# Refining a minibinder against an Hsp90 ATPase activator homologue domain

The starting design was a 74-residue minibinder that sat with its β-sheet against a Micrococcales protein containing an Activator of Hsp90 ATPase homologue 1/2-like C-terminal domain. All structures and effects on binding described here were computed, not measured in a laboratory.

Target sequence: MTDLGYDIERTFDAPRDLVWKMWTDPQHFSYWWGGTAVDVPLESITFDVRPGGVWNAQMVGEGWSINWVGEFWEVDEPEKLVIAFTDDASNPARDTFTVVLTEHGDGTHMLLQQRGGNLTAEQYEQAREGTASFMDAMAERLAEVQTS

Starting binder: EVLSLEEILKRIGESFEEEVRRAIEELLETGEPVILRVSPSVRVVITFDEDDYIVFFIFFGGSYRIFVLSEKRR

Modelled complex:
Amino acid sequence: MTDLGYDIERTFDAPRDLVWKMWTDPQHFSYWWGGTAVDVPLESITFDVRPGGVWNAQMVGEGWSINWVGEFWEVDEPEKLVIAFTDDASNPARDTFTVVLTEHGDGTHMLLQQRGGNLTAEQYEQAREGTASFMDAMAERLAEVQTS
Amino acid sequence: EVLSLEEILKRIGESFEEEVRRAIEELLETGEPVILRVSPSVRVVITFDEDDYIVFFIFFGGSYRIFVLSEKRR
Repeated sequence: MTDLGYDIERTFDAPRDLVWKMWTDPQHFSYWWGGTAVDVPLESITFDVRPGGVWNAQMVGEGWSINWVGEFWEVDEPEKLVIAFTDDASNPARDTFTVVLTEHGDGTHMLLQQRGGNLTAEQYEQAREGTASFMDAMAERLAEVQTS
Repeated sequence: EVLSLEEILKRIGESFEEEVRRAIEELLETGEPVILRVSPSVRVVITFDEDDYIVFFIFFGGSYRIFVLSEKRR
């Protein structure tokens, strides 16, 4: 039995501590989150990476922005991260990202789960497809960092 | 991806058709992006691309999909 949400599993050719930084270091996070069509300005990101610490970022296009605000709920570096977030702080409902990283040979297996939002099953499938496309940018960033 | 309005509405929610049509009219009249809040967790940004086609960014809890509205231009 699962709550409404989605899972993404992906193996990256990178050590676990570097994949952890893709989620926790603003310079890396701003590269991949938002994919290619939306900017996530580095200056918009505030990560206080500890339980209860602030998690904020913006997605920005020409003439519009979406402000994502939240907090870290769990930080077990480099194994597990739970982030709760919303774009409407007046609403108590939160989506959560749960990220679990496991060593896989010289690389890393990532399980990403999103739960808790007010989306339909079909809308969560749309969310999964969007987030999966961001993961290609994460893989690109991981490769760049390791070869530069 | 290019979709008809009917196909886009299936992703947003067909009950929001009037709101979406009004937002398209507002975009055409002002030239400025329109943001719709269609549910607590879904936002829709309606704007023009570089070629003046109408584009929908549909945000689903932290990620988005992009659809170009077929045969609708400034």

Binder P33, V45, F57 and F59 gathered around target W64, while binder R37 and R43 formed salt bridges with target D88 and D87, respectively. The turn between the binder's third and fourth strands reached target Q114, where the backbone of binder G61 made a hydrogen bond. On either side of that turn, binder F60, S63 and R65 met the target helix running through Q123 to F134.

Each candidate carried replacements in the binder and was compared with the template, the best design up to that point.

## 1. P33G/F60H

Binder P33, in a loop, rested on target G63 and W64, and F60, in the third strand, lay against target Q123, Q126 and A127. With P33G/F60H in place, the modelled binder plausibly bound about as well as before, so the template stayed.

G33 made a backbone hydrogen bond with target E62. H60 occupied a different site, against target T86, D87, A93 and D95, and hydrogen-bonded to the A93 backbone. The new polar contacts may have merely offset the lost packing.

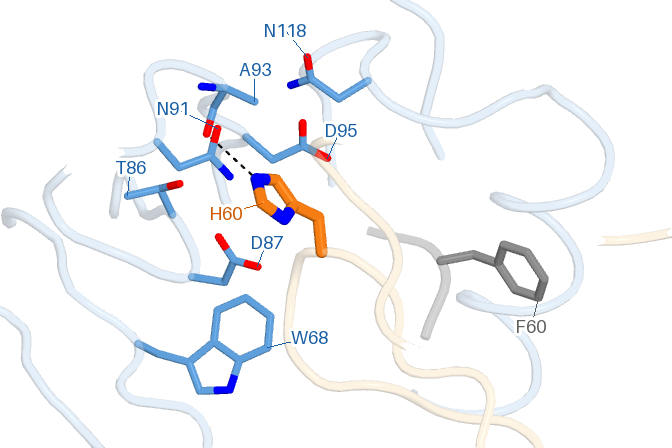
F60H near target T86, D87, A93 and D95, with the old binder laid onto the new pose, the old side chain gray, the new one orange and target residues blue. Each close-up shows one of several predicted models, with close polar atoms joined by dashes; the text follows the consensus of the predictions, so the two can differ.

## 2. Y64V/R65V

In the binder's fourth strand, Y64 hydrogen-bonded to the backbone of target G34 and A37 and packed against V38 and F134. Binder R65 bonded to target Q126 and paired with E129. Provided Y64V/R65V was present, the binder's predicted hold stayed level, and the template was kept.

V64 still met target V38 and F134, but V65 only grazed the helix. Either the lost polar bonds mattered little, or the replacements had opposing effects.

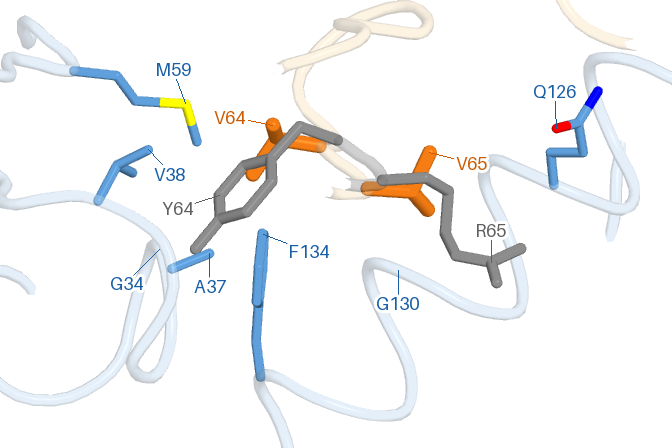
Y64V/R65V beside target G34, A37, V38, Q126 and F134.

## 3. R43K/Y64F

Binder R43, in the second strand, lay against target I66 and paired with D87, while Y64 offered its hydroxyl to the target backbone. Per the model, R43K/Y64F probably did not alter affinity, and neither replacement was retained.

K43 preserved the salt bridge. F64 gave up the hydrogen bonds but kept the packing and reached target M59, suggesting that the hydroxyl was dispensable.

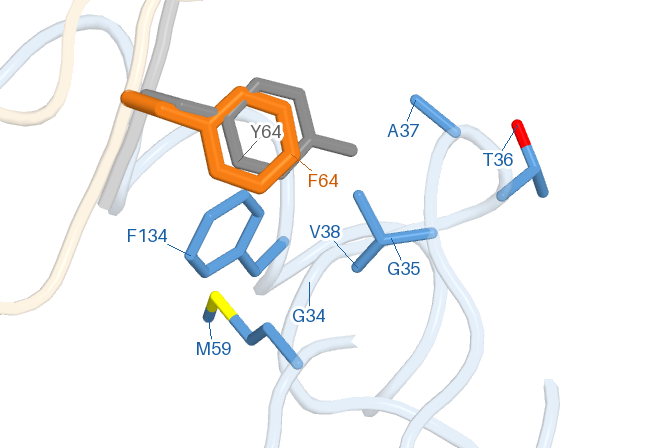
Y64F among target G34, A37, V38, M59 and F134.

## 4. L28Q/S41G

Binder L28, in the second helix, had no lasting target contact. The loop residue S41 hydrogen-bonded to the backbone of target N118 and touched L119. L28Q/S41G appeared beneficial to predicted binding and became the template.

Q28 also stayed clear of the target. G41 made a backbone hydrogen bond to target D87, binder R43 added one to the D87 backbone, and binder P40 settled against target N91. Glycine's freedom may have let the loop fit more closely, although neither replacement was tested alone.

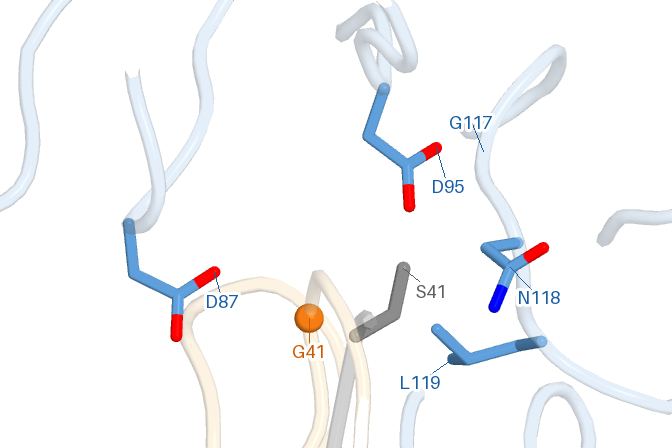
S41G near target D87, N118 and L119.

## 5. Y64V

Binder Y64 still spanned target G34, A37, V38 and F134. In the prediction, the Y64V variant looked like a better binder than the template, and it took over that role.

V64 kept only the hydrophobic contacts with target V38 and F134, while binder F59 gained V38 and binder I66 gained target A37. A compact, strand-favoring valine may have let its neighbors move in. The same replacement had brought no gain in candidate 2, where both the accompanying R65V and the template differed.

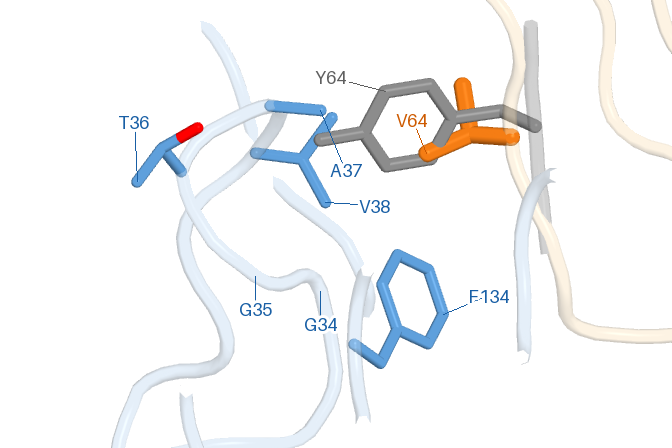
Y64V beside target G34, A37, V38 and F134.

## 6. G61A

Binder G61, in the turn, hydrogen-bonded to target Q114 through its backbone. With G61A in place, predicted binding was plausibly the same, so the template stood.

A61 kept that bond and brought its methyl group against target D95 and L119. There was apparently room for it, but filling that room was not enough.

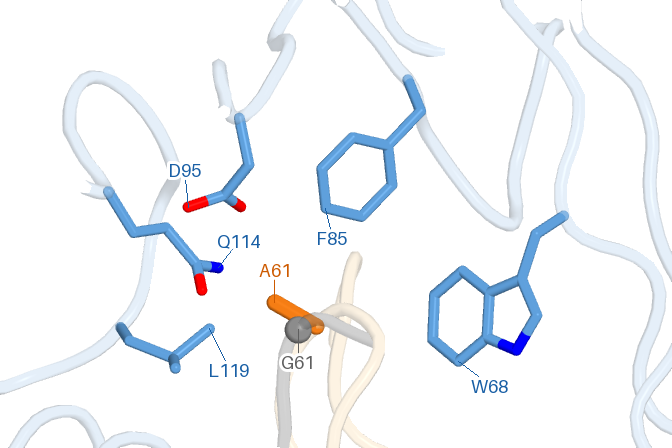
G61A near target D95, Q114 and L119.

## 7. V42M

Binder V42, in the second strand, leaned on target L119. With V42M present, the binder's grip was expected neither to tighten nor to loosen, and valine remained.

M42 touched target L119 and extended to Q123. The extra reach may have been offset by the cost of ordering a flexible side chain.

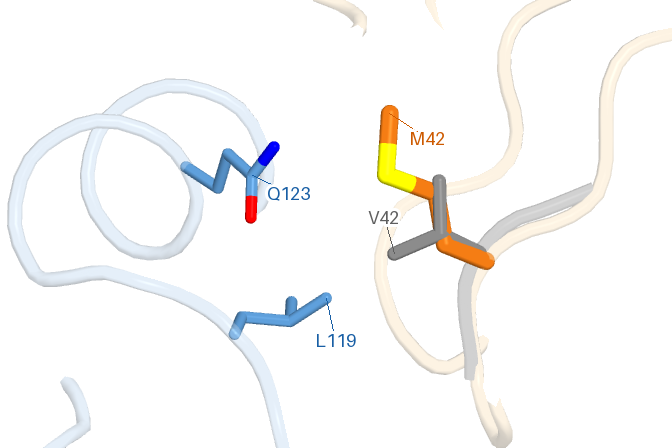
V42M against target L119 and Q123.

## 8. S63L

Binder S63, in the fourth strand, hydrogen-bonded to the backbone of target A127 and sat close to G130 and F134. Per the model, S63L probably lowered affinity sharply, and it was dropped.

L63 contacted target F97, A127, T131 and F134, but the hydrogen bond disappeared, and binder V42 and V64 lost target L119 and V38, respectively. Leucine probably crowded a space suited to a small polar group.

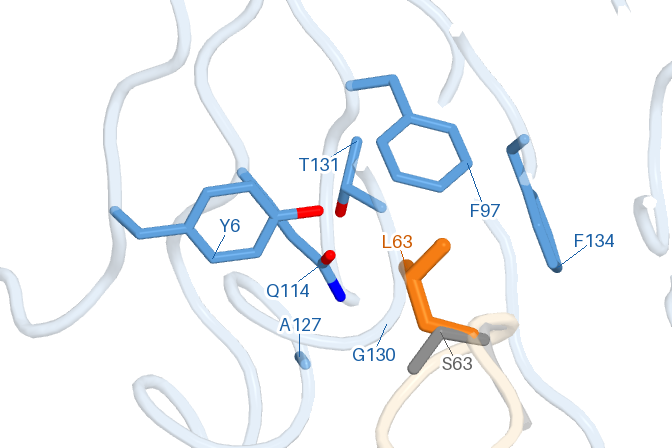
S63L among target F97, A127, T131 and F134.

## 9. F60Q/F67Y

Binder F60 covered target Q123, Q126 and A127, whereas F67, in the fourth strand, only brushed Q126. F60Q/F67Y appeared inconsequential for computed binding and was not carried forward.

Q60 stayed on the helix and hydrogen-bonded to target Q126, while binder R65 lost its own bond to that residue. Y67 remained peripheral. This polar surface seemed not to require an aromatic partner.

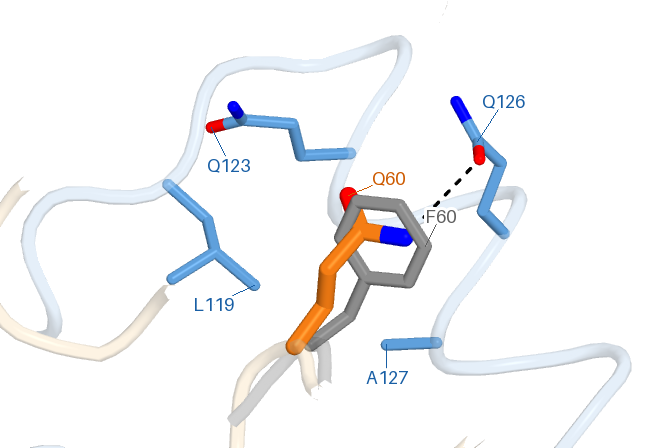
F60Q beside target Q123, Q126 and A127.

## 10. F57Y

Binder F57, in the third strand, packed against target V38 and W64. The modelled F57Y variant looked neither better nor worse than the template, which was kept.

Y57 made the same contacts, and its hydroxyl found no target partner. The shared ring presumably did the work.

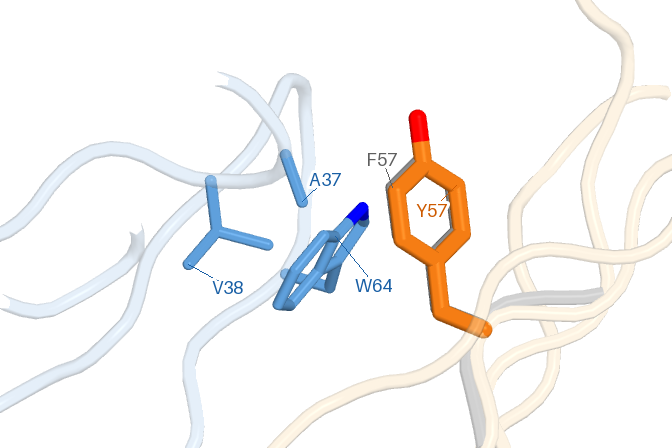
F57Y against target V38 and W64.

## 11. R43F/F57S

Binder R43 touched target I66 and held D87 by a salt bridge and a hydrogen bond, while F57 covered target V38 and W64. With R43F/F57S in place, the modelled binder plausibly bound far worse, and the template stayed.

F43 packed against target I66, W68 and D87 without polar bonds, and S57 made no sustained contact. Binder F59 lost target I66 and W68, and binder R37 switched from target D88 to D87. Losing the charge, the ring at 57 or both could explain the decline.

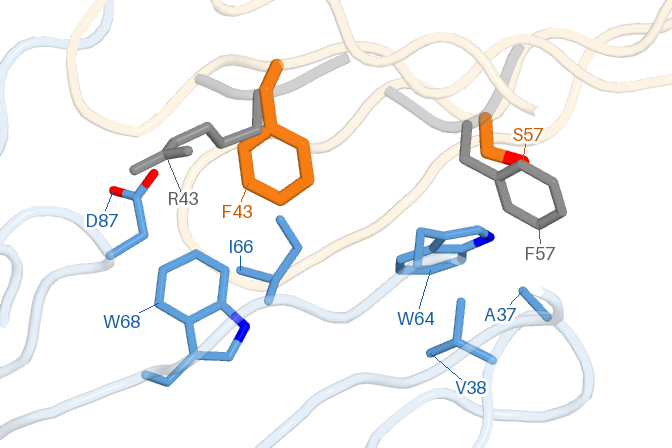
R43F/F57S near target V38, W64, I66, W68 and D87.

## 12. R11K/F60H

Binder R11, in the first helix, skimmed target Q123 and Q126, where F60 also rested. Provided R11K/F60H was present, the predicted hold was steady, leaving the template unchanged.

K11 lay against target Q126. Unlike in candidate 1, H60 kept the phenylalanine's helix contacts, again suggesting that this position accepted polar side chains.

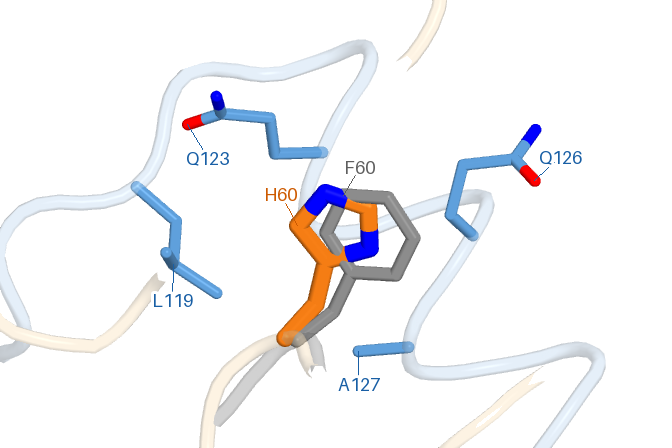
F60H beside target Q123, Q126 and A127.

## 13. I12V

Binder I12, in the first helix, had only a marginal contact with target Q123. Per the model, I12V probably left affinity unchanged, and it was not adopted.

V12 was equally marginal, so trimming the side chain likely removed nothing the interface used.

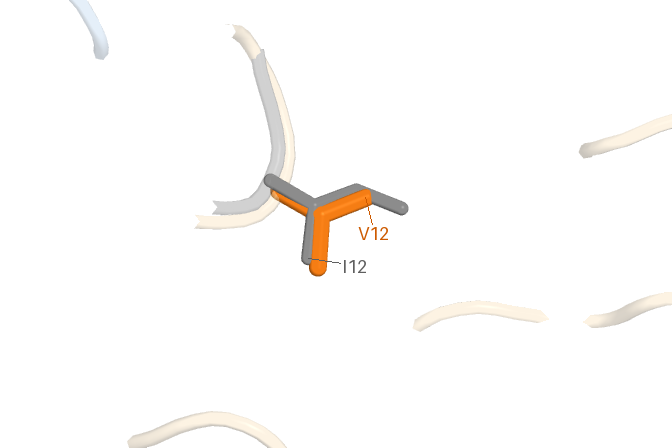
I12V, with no target residue close enough to be drawn.

## 14. R11H/G62V

Binder R11 lightly touched the target helix, and G62, in the turn, lay just within reach of target W33, M59, W68, F85 and F134. R11H/G62V appeared severely detrimental to predicted binding and was discarded.

H11 met target Q126, and V62 pressed against target W33, W68, F85 and F97. Meanwhile binder P40, G41 and V42 lost their contacts with target N91, D87 and L119, respectively. Valine may have strained the turn or wedged the partners apart, though a role for H11 could not be excluded.

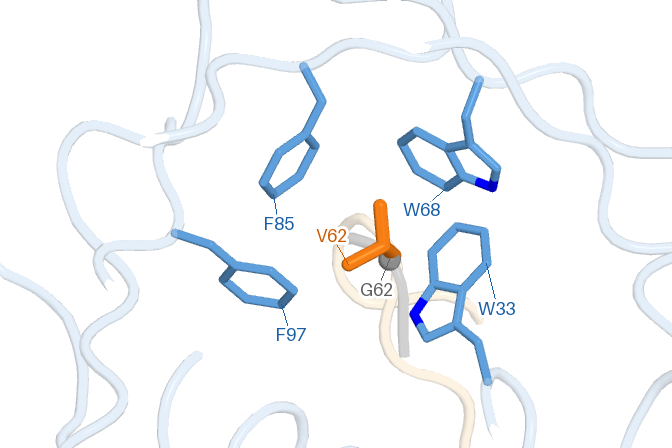
G62V among target W33, W68, F85 and F97.

## 15. K10R

Binder K10, in the first helix, had no persistent target contact. The K10R variant looked equivalent to the template in the prediction, so lysine stayed.

R10 came only fleetingly near target E122, probably too loosely for the opposite charges to help.

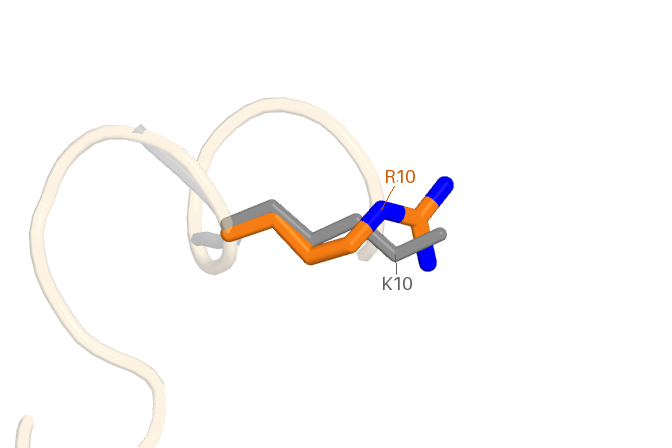
K10R, with no target residue near enough to show.

## 16. F57N/F59W

Binder F57 lay on target V38 and W64, and its strand neighbor F59 nestled among target V38, M59, W64, I66 and W68. With F57N/F59W in place, the modelled binder plausibly bound worse, and the template was retained.

W59 kept the same partners, but N57 lost contact, and binder P33 left target G63 and W64. As in candidate 11, a decline accompanied removal of the ring at 57, although tryptophan's bulk may also have contributed.

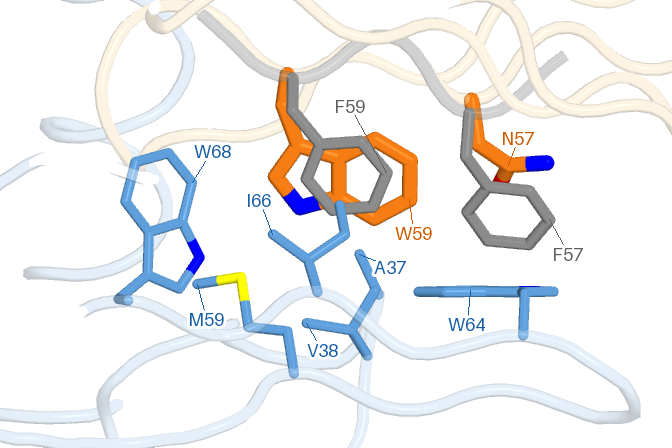
F57N/F59W near target V38, M59, W64, I66 and W68.

## 17. P40V/G61A

Binder P40, in a loop, touched target N91 and N118, and G61 bonded to target Q114. Provided P40V/G61A was present, the binder's hold was predicted to tighten, and this candidate became the template.

V40 retained target N91, A61 again met target D95 and L119, and binder S63 gained hydrogen bonds to target T131. Because G61A alone had been neutral on the same template, the gain pointed to P40V or to the combination. Releasing proline's backbone constraint may have helped the loop and turn settle together.

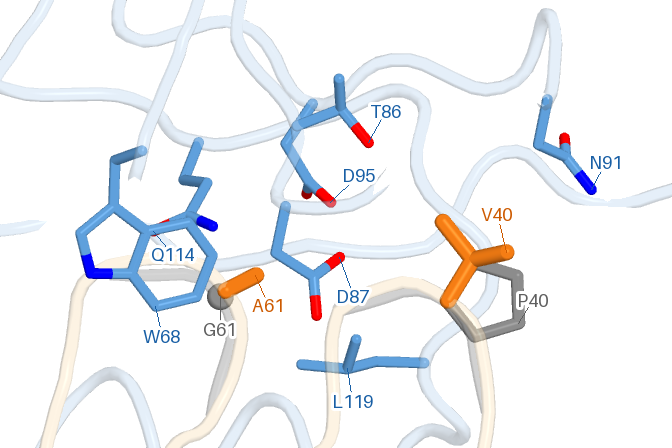
P40V/G61A near target N91, D95, Q114 and L119.

## 18. V42D/F59L

Binder V42 rested on target L119, and F59 filled the hydrophobic patch around target W64, I66 and W68. Per the model, V42D/F59L probably lowered affinity greatly, and it was rejected.

The binder adopted a different pose, with D42 only grazing target D87 and Q126 and L59 making no stable contact. Placing a charge where leucine had been the partner, removing a central ring, or both may have undone the original fit.

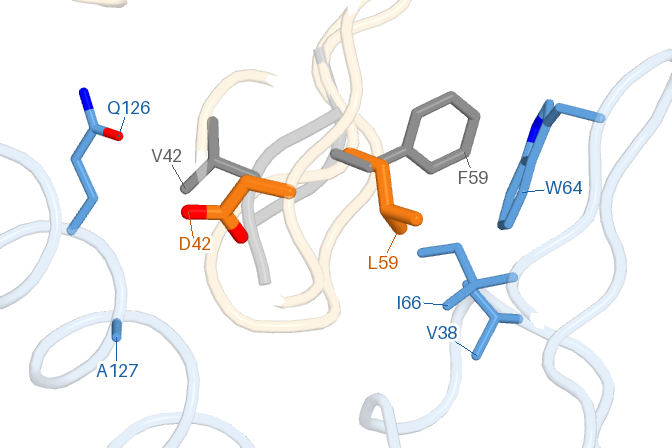
V42D/F59L near target V38, W64, I66, Q126 and A127, with the old binder laid onto the new pose.

## The final design and what the target favored

The best design was candidate 17, carrying L28Q/P40V/S41G/G61A/Y64V. It was predicted to bind far better than the starting design, with a confidently modelled interface.

Final binder: EVLSLEEILKRIGESFEEEVRRAIEELQETGEPVILRVSVGVRVVITFDEDDYIVFFIFFAGSVRIFVLSEKRR

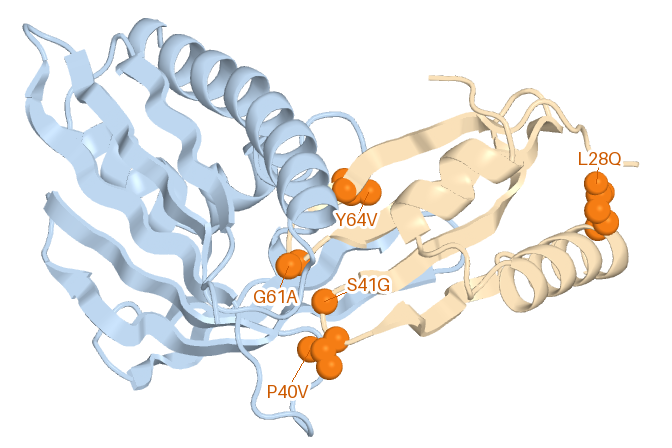
The final complex, with the target pale blue, the binder pale orange and side chains that differ from the start as orange spheres.

The predictions favored aromatic rings at binder positions 57 and 59, covering the hydrophobic patch around target V38 and W64, with compact valine at binder 64 alongside. They favored arginine or lysine at binder 43 facing target D87, and a hydrophobic residue at 42 against target L119. Valine and glycine at binder 40 and 41 suited the neighboring loop, though each arrived with another replacement.

In and beside the binder's turn, the predictions favored small residues: alanine or glycine at 61 bonding to target Q114, glycine at 62, and serine at 63 bonding to the target helix. Binder position 60 and the edge of the first helix tolerated the changes tried. The changes to avoid were bulk at binder 63 and, judging from paired replacements, bulk at 62, loss of the rings at 57 or 59, loss of the positive charge at 43, and an acid at 42.